# A nanobody interface on YhbY

A leucine on a target loop, next to a proline and an aspartate, marks this site on YhbY, a ribosome assembly RNA-binding protein from Myxococcota. A second loop and several acidic helix residues lie nearby. All structures and binding verdicts here come from computation, and none from experiment.

Target sequence: MAAKKTTAKKRTGPGPKRKRVLAKKIAAERAANPPPKERDLTGSQTRYLRGLGHHLDPVVQVGKDGITDGLVAATKEALLAHELVKVKVQQEAPLDRKDVGPELAKLAAASFVQVLGRTVLLYKRHPNKPKIALPPKE

Starting nanobody: EVQLVESGGGLVQTGDSLRLSCAASGSLAGALSYAWFRQAPGKQRELVARVNRADNTYYADFAKVRFTISRDTAKQTVYLQMSSLRPEDTAVYYCAVQRRTRTYWGQGTQVTVSS

Predicted complex (target, then binder):
Amino acid sequence: MAAKKTTAKKRTGPGPKRKRVLAKKIAAERAANPPPKERDLTGSQTRYLRGLGHHLDPVVQVGKDGITDGLVAATKEALLAHELVKVKVQQEAPLDRKDVGPELAKLAAASFVQVLGRTVLLYKRHPNKPKIALPPKE
Amino acid sequence: EVQLVESGGGLVQTGDSLRLSCAASGSLAGALSYAWFRQAPGKQRELVARVNRADNTYYADFAKVRFTISRDTAKQTVYLQMSSLRPEDTAVYYCAVQRRTRTYWGQGTQVTVSS
Repeated sequence: MAAKKTTAKKRTGPGPKRKRVLAKKIAAERAANPPPKERDLTGSQTRYLRGLGHHLDPVVQVGKDGITDGLVAATKEALLAHELVKVKVQQEAPLDRKDVGPELAKLAAASFVQVLGRTVLLYKRHPNKPKIALPPKE
Repeated sequence: EVQLVESGGGLVQTGDSLRLSCAASGSLAGALSYAWFRQAPGKQRELVARVNRADNTYYADFAKVRFTISRDTAKQTVYLQMSSLRPEDTAVYYCAVQRRTRTYWGQGTQVTVSS
């Protein structure tokens, strides 16, 4: 009986592993600063883009220098040319692959679609000549 | 401007432990990631470990068992606890912090592990 709810905080170890408090903090941060995907795309649109992007080759890479102004500019150019862009996060990058997508999407004013393995998929509709027709919003 | 200064390196024997520290001058508010890299003579710099602001960690295979990365947000300091050191761990160890669109690097601290 006491074992059922003895430690609501056991899931949150010392500092980084106080999972319940930390998970709530992360959720609050994401709610206050959502990546473009969470505000711009529906689940069906996201699934559609994942399918389109599955076979894409990465055209942008995050290497040892991490996210730089030059990388952001290159990402914006690629998004303008292709709308759907795959980014490779190299093993030597100084940040976690799960953090690259949301941050790079924010910096490039794009939608974060997916992180899969060491790749990140980003989307941005071309302002004048869109190439990708998304399924309708629901 | 952020400057990073590593310390705690030195000459030790196989099997010893060391704790490296990386202290920041300037604000790390908003930093996305904190990392340790190393570069042995004649080799390319390689990731040792990293931790993000949610305290999720990643370790290179050689480091998974023997090394622990941590940080003290109040002191703006990142640590690398190294144990069971081996001669192949001999390298200059660099601290790196990704903040916004820049990665800041320290000048490095030498770790030398003798047989």

Numbering runs sequentially along each chain, without an antibody scheme. Each step mutates the working design, meaning the best binder so far, and is compared with it.

## CDR1 and CDR2 beside the target's Leu95 and Asp99

After p.Ser33Ile, p.Ala54Val and p.Thr103Met in step 1, the binder is predicted to hold the target far more loosely than the working design does. The binder's Ser33 ordinarily hydrogen-bonds to the backbone of target Pro94 and rests against Leu95, while its Thr103 bonds to the backbone of target Asp65 and touches Pro94. Binder Ala54 has no stable contact. The variant finds no reliable placement, possibly because two hydroxyls are gone, but the three mutations cannot be separated.

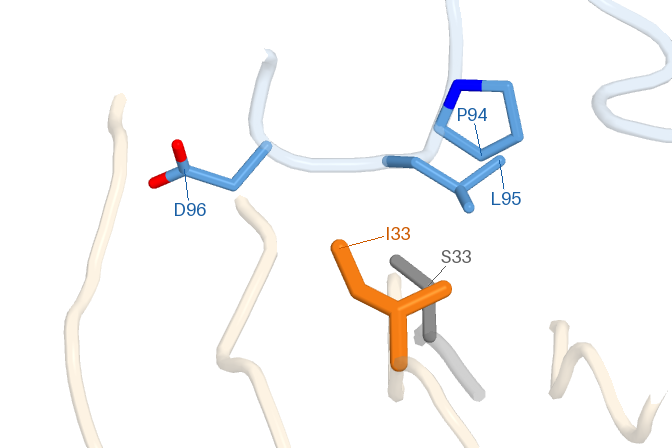
The p.Ser33Ile site with target Pro94, Leu95 and Asp96; close-ups show the old side chain in gray, the new one in orange and target residues in blue. Each close-up shows one of several predicted models, with close polar atoms joined by dashes; the text follows the consensus of the predictions, so the two can differ.

In step 2, the variant with p.Leu32Asp, p.Ser33Phe and p.Asn52Arg is, as modelled, a far weaker binder. The binder's Leu32 normally lies against target Leu95 and Glu103, and its Asn52 hydrogen-bonds to target Asp99. No dependable complex emerges. An acid near the target's glutamate, a ring replacing serine or the long arginine could each be responsible.

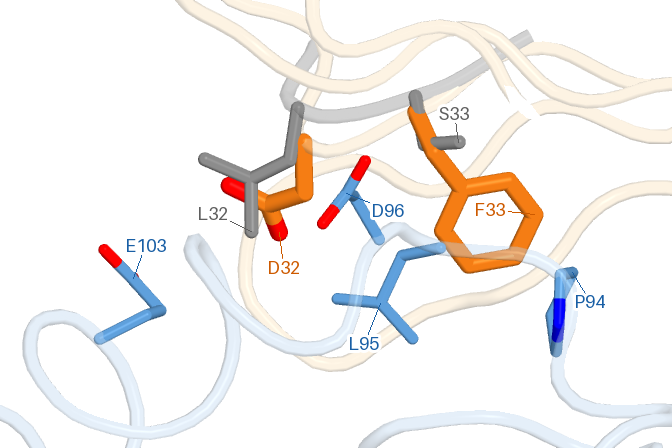
The p.Leu32Asp and p.Ser33Phe mutations, laid onto the earlier pose, with target Pro94, Leu95, Asp96 and Glu103.

As far as predicted binding goes, p.Asn52Asp in step 3 is highly detrimental. Aspartate keeps asparagine's size but cannot donate the hydrogen bond to target Asp99, and it probably repels that acid. The binder's position becomes uncertain.

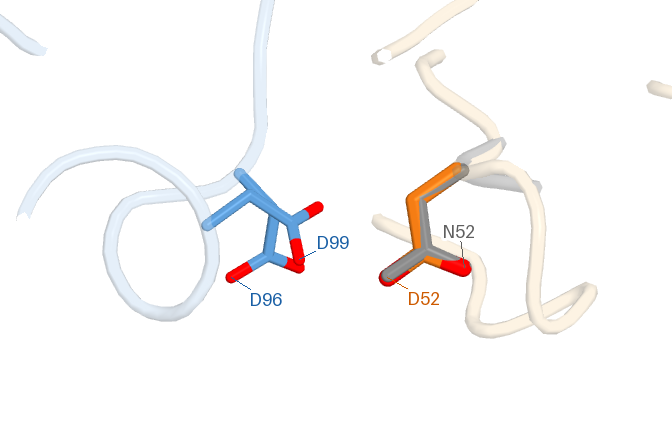
The p.Asn52Asp mutation, laid onto the earlier pose, with target Asp96 and Asp99.

Under p.Asn52Lys in step 4, computed affinity falls steeply. Lysine could in principle pair with target Asp99, yet the model cannot place this variant with any assurance. Since both charges fare badly, the position seems to need a short, neutral hydrogen-bond donor.

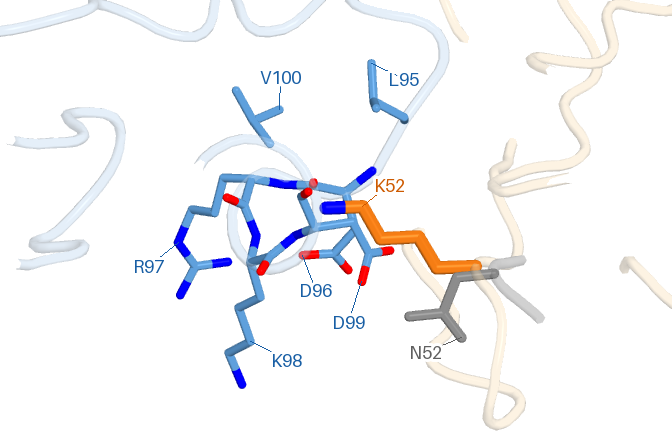
The p.Asn52Lys mutation, laid onto the earlier pose, with the target stretch from Leu95 to Val100.

## The target's Ile67 loop and the CDR2 rim

Step 5 evaluates p.Gln98His, and the result is a tighter predicted binder than the working design. The binder's Gln98 touches target Ile67 and hydrogen-bonds to its backbone. Histidine keeps both interactions and adds packing against target Gly66 and Leu95, so its flat ring plausibly helps by bridging the two loops. Nearby, binder Thr101 gains contact with target Ile67 and leaves Leu107, while binder Arg102 loses its backbone bond to target Ile67. His98 is carried forward.

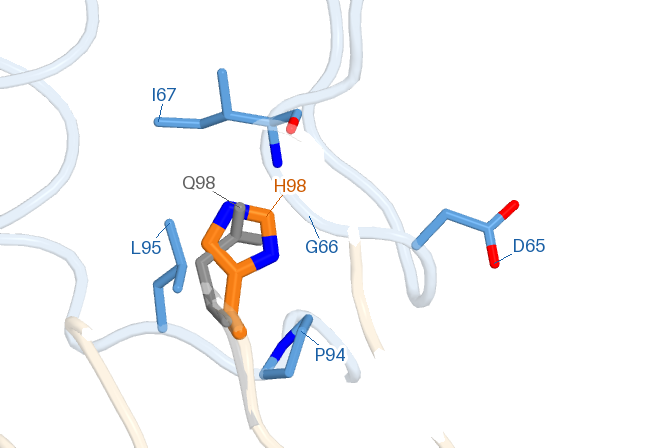
The p.Gln98His site with target Asp65, Gly66, Ile67, Pro94 and Leu95.

After p.Ala54Asp in step 6, the binder is expected to hold on about as tightly as the working design. Neither alanine nor aspartate makes a lasting contact with the target, which suggests that the new charge has little to act on. The working design keeps Ala54.

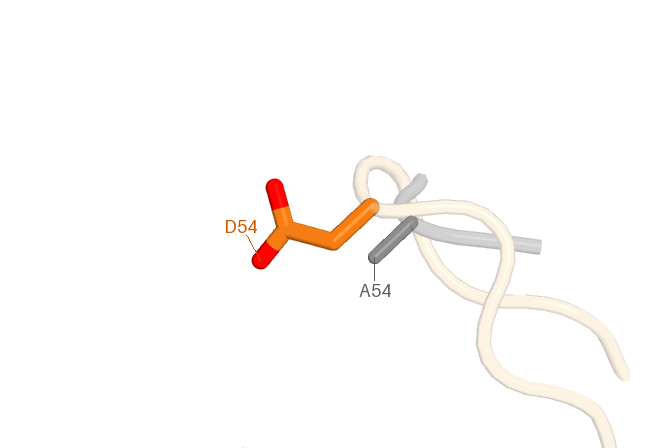
The p.Ala54Asp site, with no target residue near enough to draw.

## Around the target's Leu95

Modelled with the target, the p.Leu32Tyr variant of step 7 appears to be a much weaker binder. In the working design, binder Leu32 leans on target Glu103, whereas the tyrosine variant has no trustworthy docking position. A long, rigid ring may not fit where a flexible aliphatic side chain does.

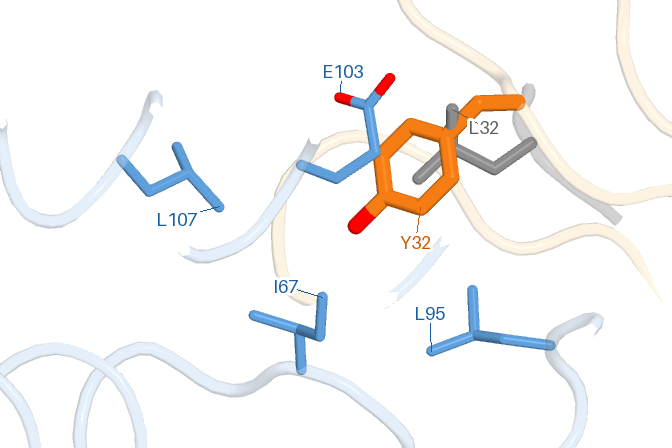
The p.Leu32Tyr site with target Ile67, Leu95, Glu103 and Leu107.

For computed binding, the step 8 combination of p.Arg50Lys, p.His98Ala and p.Thr101Asn is very harmful. Beforehand, the binder's Arg50 lies against target Leu95 and Asp96, its His98 spans the loops, and its Thr101 covers target Ile67, Thr68 and Asp69, hydrogen-bonding to the last. Afterwards no convincing arrangement is found. Losing the histidine ring is a plausible cause, though the other two mutations also alter contacting side chains.

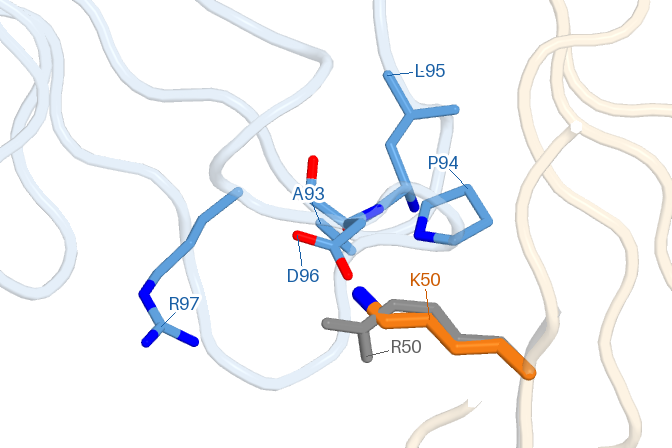
The p.Arg50Lys mutation, laid onto the earlier pose, with the target stretch from Ala93 to Arg97.

With p.Ser33Trp in step 9, predicted affinity drops sharply. The binder's small serine reaches the backbone of target Pro94 while tucked against Leu95, and the tryptophan variant cannot be placed reliably. This single mutation suggests a need for small size, the hydroxyl or both, consistent with the isoleucine and phenylalanine variants.

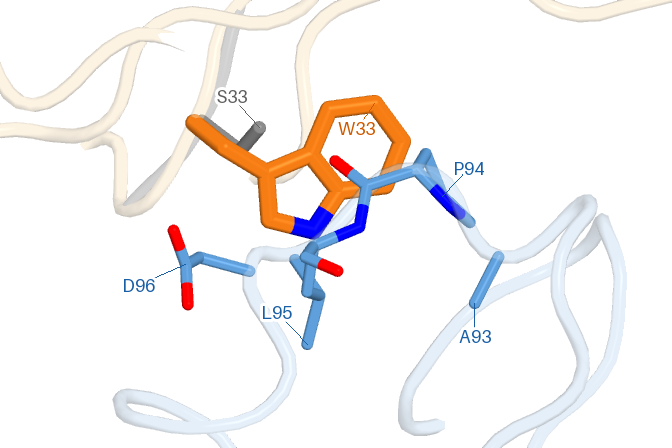
The p.Ser33Trp mutation, laid onto the earlier pose, with target Ala93, Pro94, Leu95 and Asp96.

Step 10 tests p.Ser33Met, p.His98Leu and p.Thr101Val, giving a far looser predicted binder. These hydrophobic replacements remove the groups that hydrogen-bond to the target's Pro94 backbone, Ile67 backbone and Asp69, respectively. The modelled complex is too uncertain to show new contacts. Nonpolar surface apparently does not make up for those bonds, although no one mutation can be blamed.

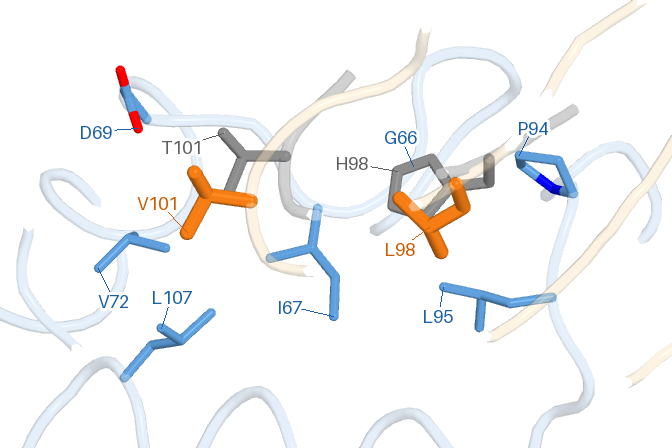
The p.Thr101Val and p.His98Leu sites with target Gly66, Ile67, Asp69, Val72, Pro94, Leu95 and Leu107.

## CDR3 along the target's Asp65 to Asp69

After p.Ala54Asp, p.Arg100Ser and p.Thr103Leu in step 11, the binder is predicted to grip the target far more tightly than the working design does. Its Leu103 gives up threonine's hydrogen bond to the target's Asp65 backbone but still packs against Asp65 and Pro94. Binder Ser100, like the arginine before it, only grazes target Ile67, and binder Asp54 now sits near the like charge of target Asp99. Elsewhere, binder Leu32 regains target Leu95, while binder Phe37 and Arg50 lose target Pro94 and Asp96, respectively.

Because p.Ala54Asp is neutral alone, the gain may come from CDR3, perhaps through leucine's larger nonpolar surface or the removal of a long charged side chain. The contacts do not settle this. All three mutations are carried forward.

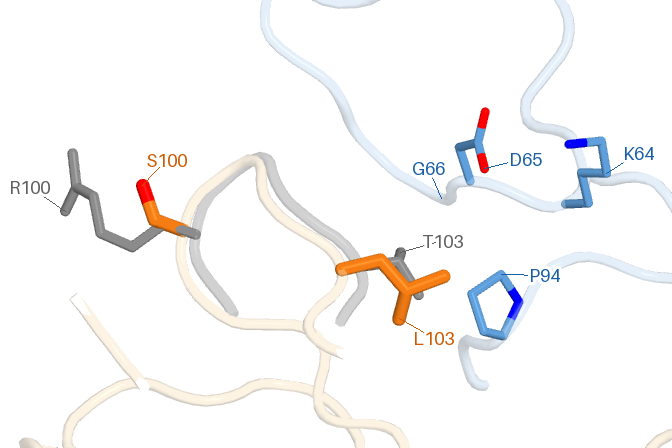
The p.Thr103Leu and p.Arg100Ser sites with target Lys64, Asp65, Gly66 and Pro94.

The step 12 variant, bearing p.Arg50His, p.Tyr58Phe and p.Thr101Glu, comes out of the modelling as a much weaker binder. Binder Arg50 otherwise packs against target Leu95, and binder Tyr58 just brushes target Gln91. No credible binding geometry remains. Replacing the binder's Thr101 with glutamate could turn a hydrogen bond to target Asp69 into repulsion, but that mutation is not tested alone.

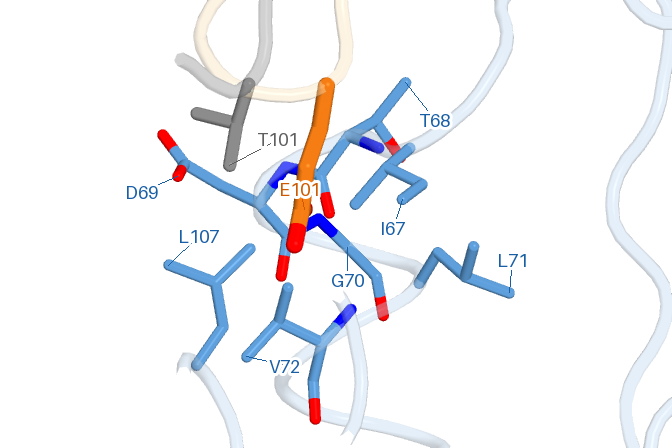
The p.Thr101Glu mutation, laid onto the earlier pose, with the target stretch from Ile67 to Val72 and Leu107.

In step 13, p.Tyr58Arg, p.Thr101Asp and p.Leu103Arg together are severely detrimental to predicted binding. They put charges at the binder's light contact with target Gln91, its bond to target Asp69 and its packing against target Asp65 and Pro94. The model again settles on no clear placement. An acid facing the target's Asp69 is one suspect, and the loss of the binder's leucine is another.

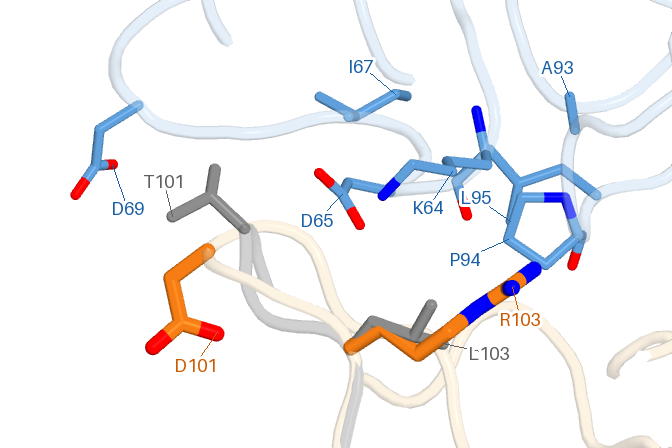
The p.Thr101Asp and p.Leu103Arg mutations, laid onto the earlier pose, with target Lys64, Asp65, Ile67, Asp69, Ala93, Pro94 and Leu95.

Under p.Thr101Ile in step 14, computed affinity moves far downward. Isoleucine touches only target Leu107, giving up threonine's packing on target Ile67, Thr68 and Asp69 and its hydrogen bond. The binder's Leu32 and His98 also lose target Leu95, and its Asn52 no longer packs against target Asp99. Binder Phe37 returns to target Pro94, while binder Arg50 nears the like-charged target Arg118. A compact side chain with a hydroxyl therefore seems to help seat the whole interface, which fits every replacement tried here.

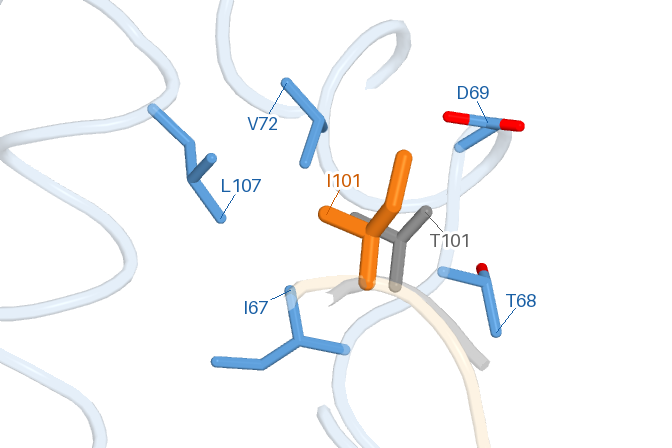
The p.Thr101Ile site with target Ile67, Thr68, Asp69, Val72 and Leu107.

Step 15 evaluates p.Ser100Ile, and the resulting binder is predicted to be about as tight as the working design. Serine skims target Ile67, and isoleucine adds only a glancing touch on target Leu107, probably too peripheral to matter. The working design keeps Ser100.

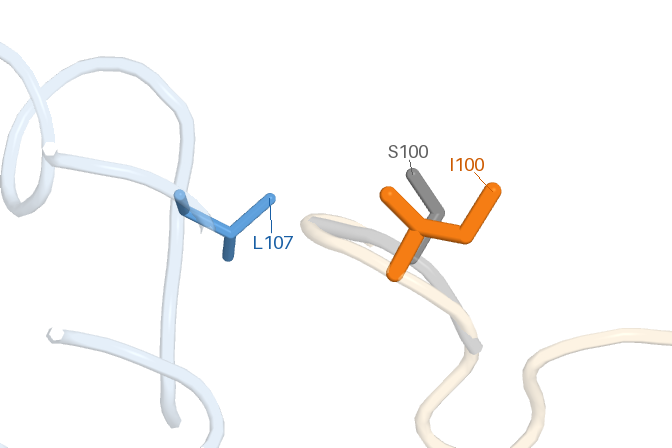
The p.Ser100Ile site with target Leu107.

## The assembled interface

The best design overall comes from step 11 and carries p.Ala54Asp, p.Gln98His, p.Arg100Ser and p.Thr103Leu. It is predicted to bind far better than the starting nanobody, with moderate confidence in the modelled interface.

Final nanobody: EVQLVESGGGLVQTGDSLRLSCAASGSLAGALSYAWFRQAPGKQRELVARVNRDDNTYYADFAKVRFTISRDTAKQTVYLQMSSLRPEDTAVYYCAVHRSTRLYWGQGTQVTVSS

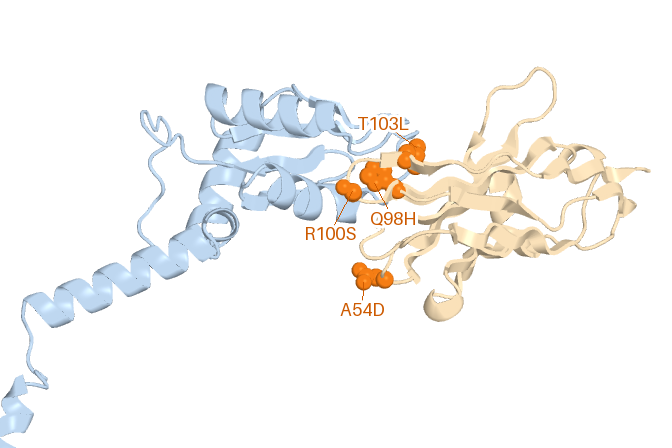
The whole final complex, with the target in pale blue, the binder in pale orange and side chains that differ from the start as orange spheres.

The predictions favor surrounding the target's Leu95 with the binder's Leu32, Ser33, Arg50 and His98. Binder position 32 suits an aliphatic side chain, position 33 a small hydroxyl for the target's Pro94 backbone, and position 98 a polar ring that spans both loops and bonds to the target's Ile67 backbone. The target's Asp99 and Asp69 are best met by compact, neutral donors, the binder's Asn52 and Thr101.

Binder Leu103 against target Asp65 and Pro94 belongs to the favored combination, though its own share is unknown. Binder Arg50 is never changed alone, and binder Arg53, which forms a salt bridge with target Glu103 in the final model, is untested. Binder positions 54 and 100 appear tolerant. The predictions argue against large aromatics at binder positions 32 and 33, either charge at 52, and trading the hydroxyl at 101 for hydrophobic bulk.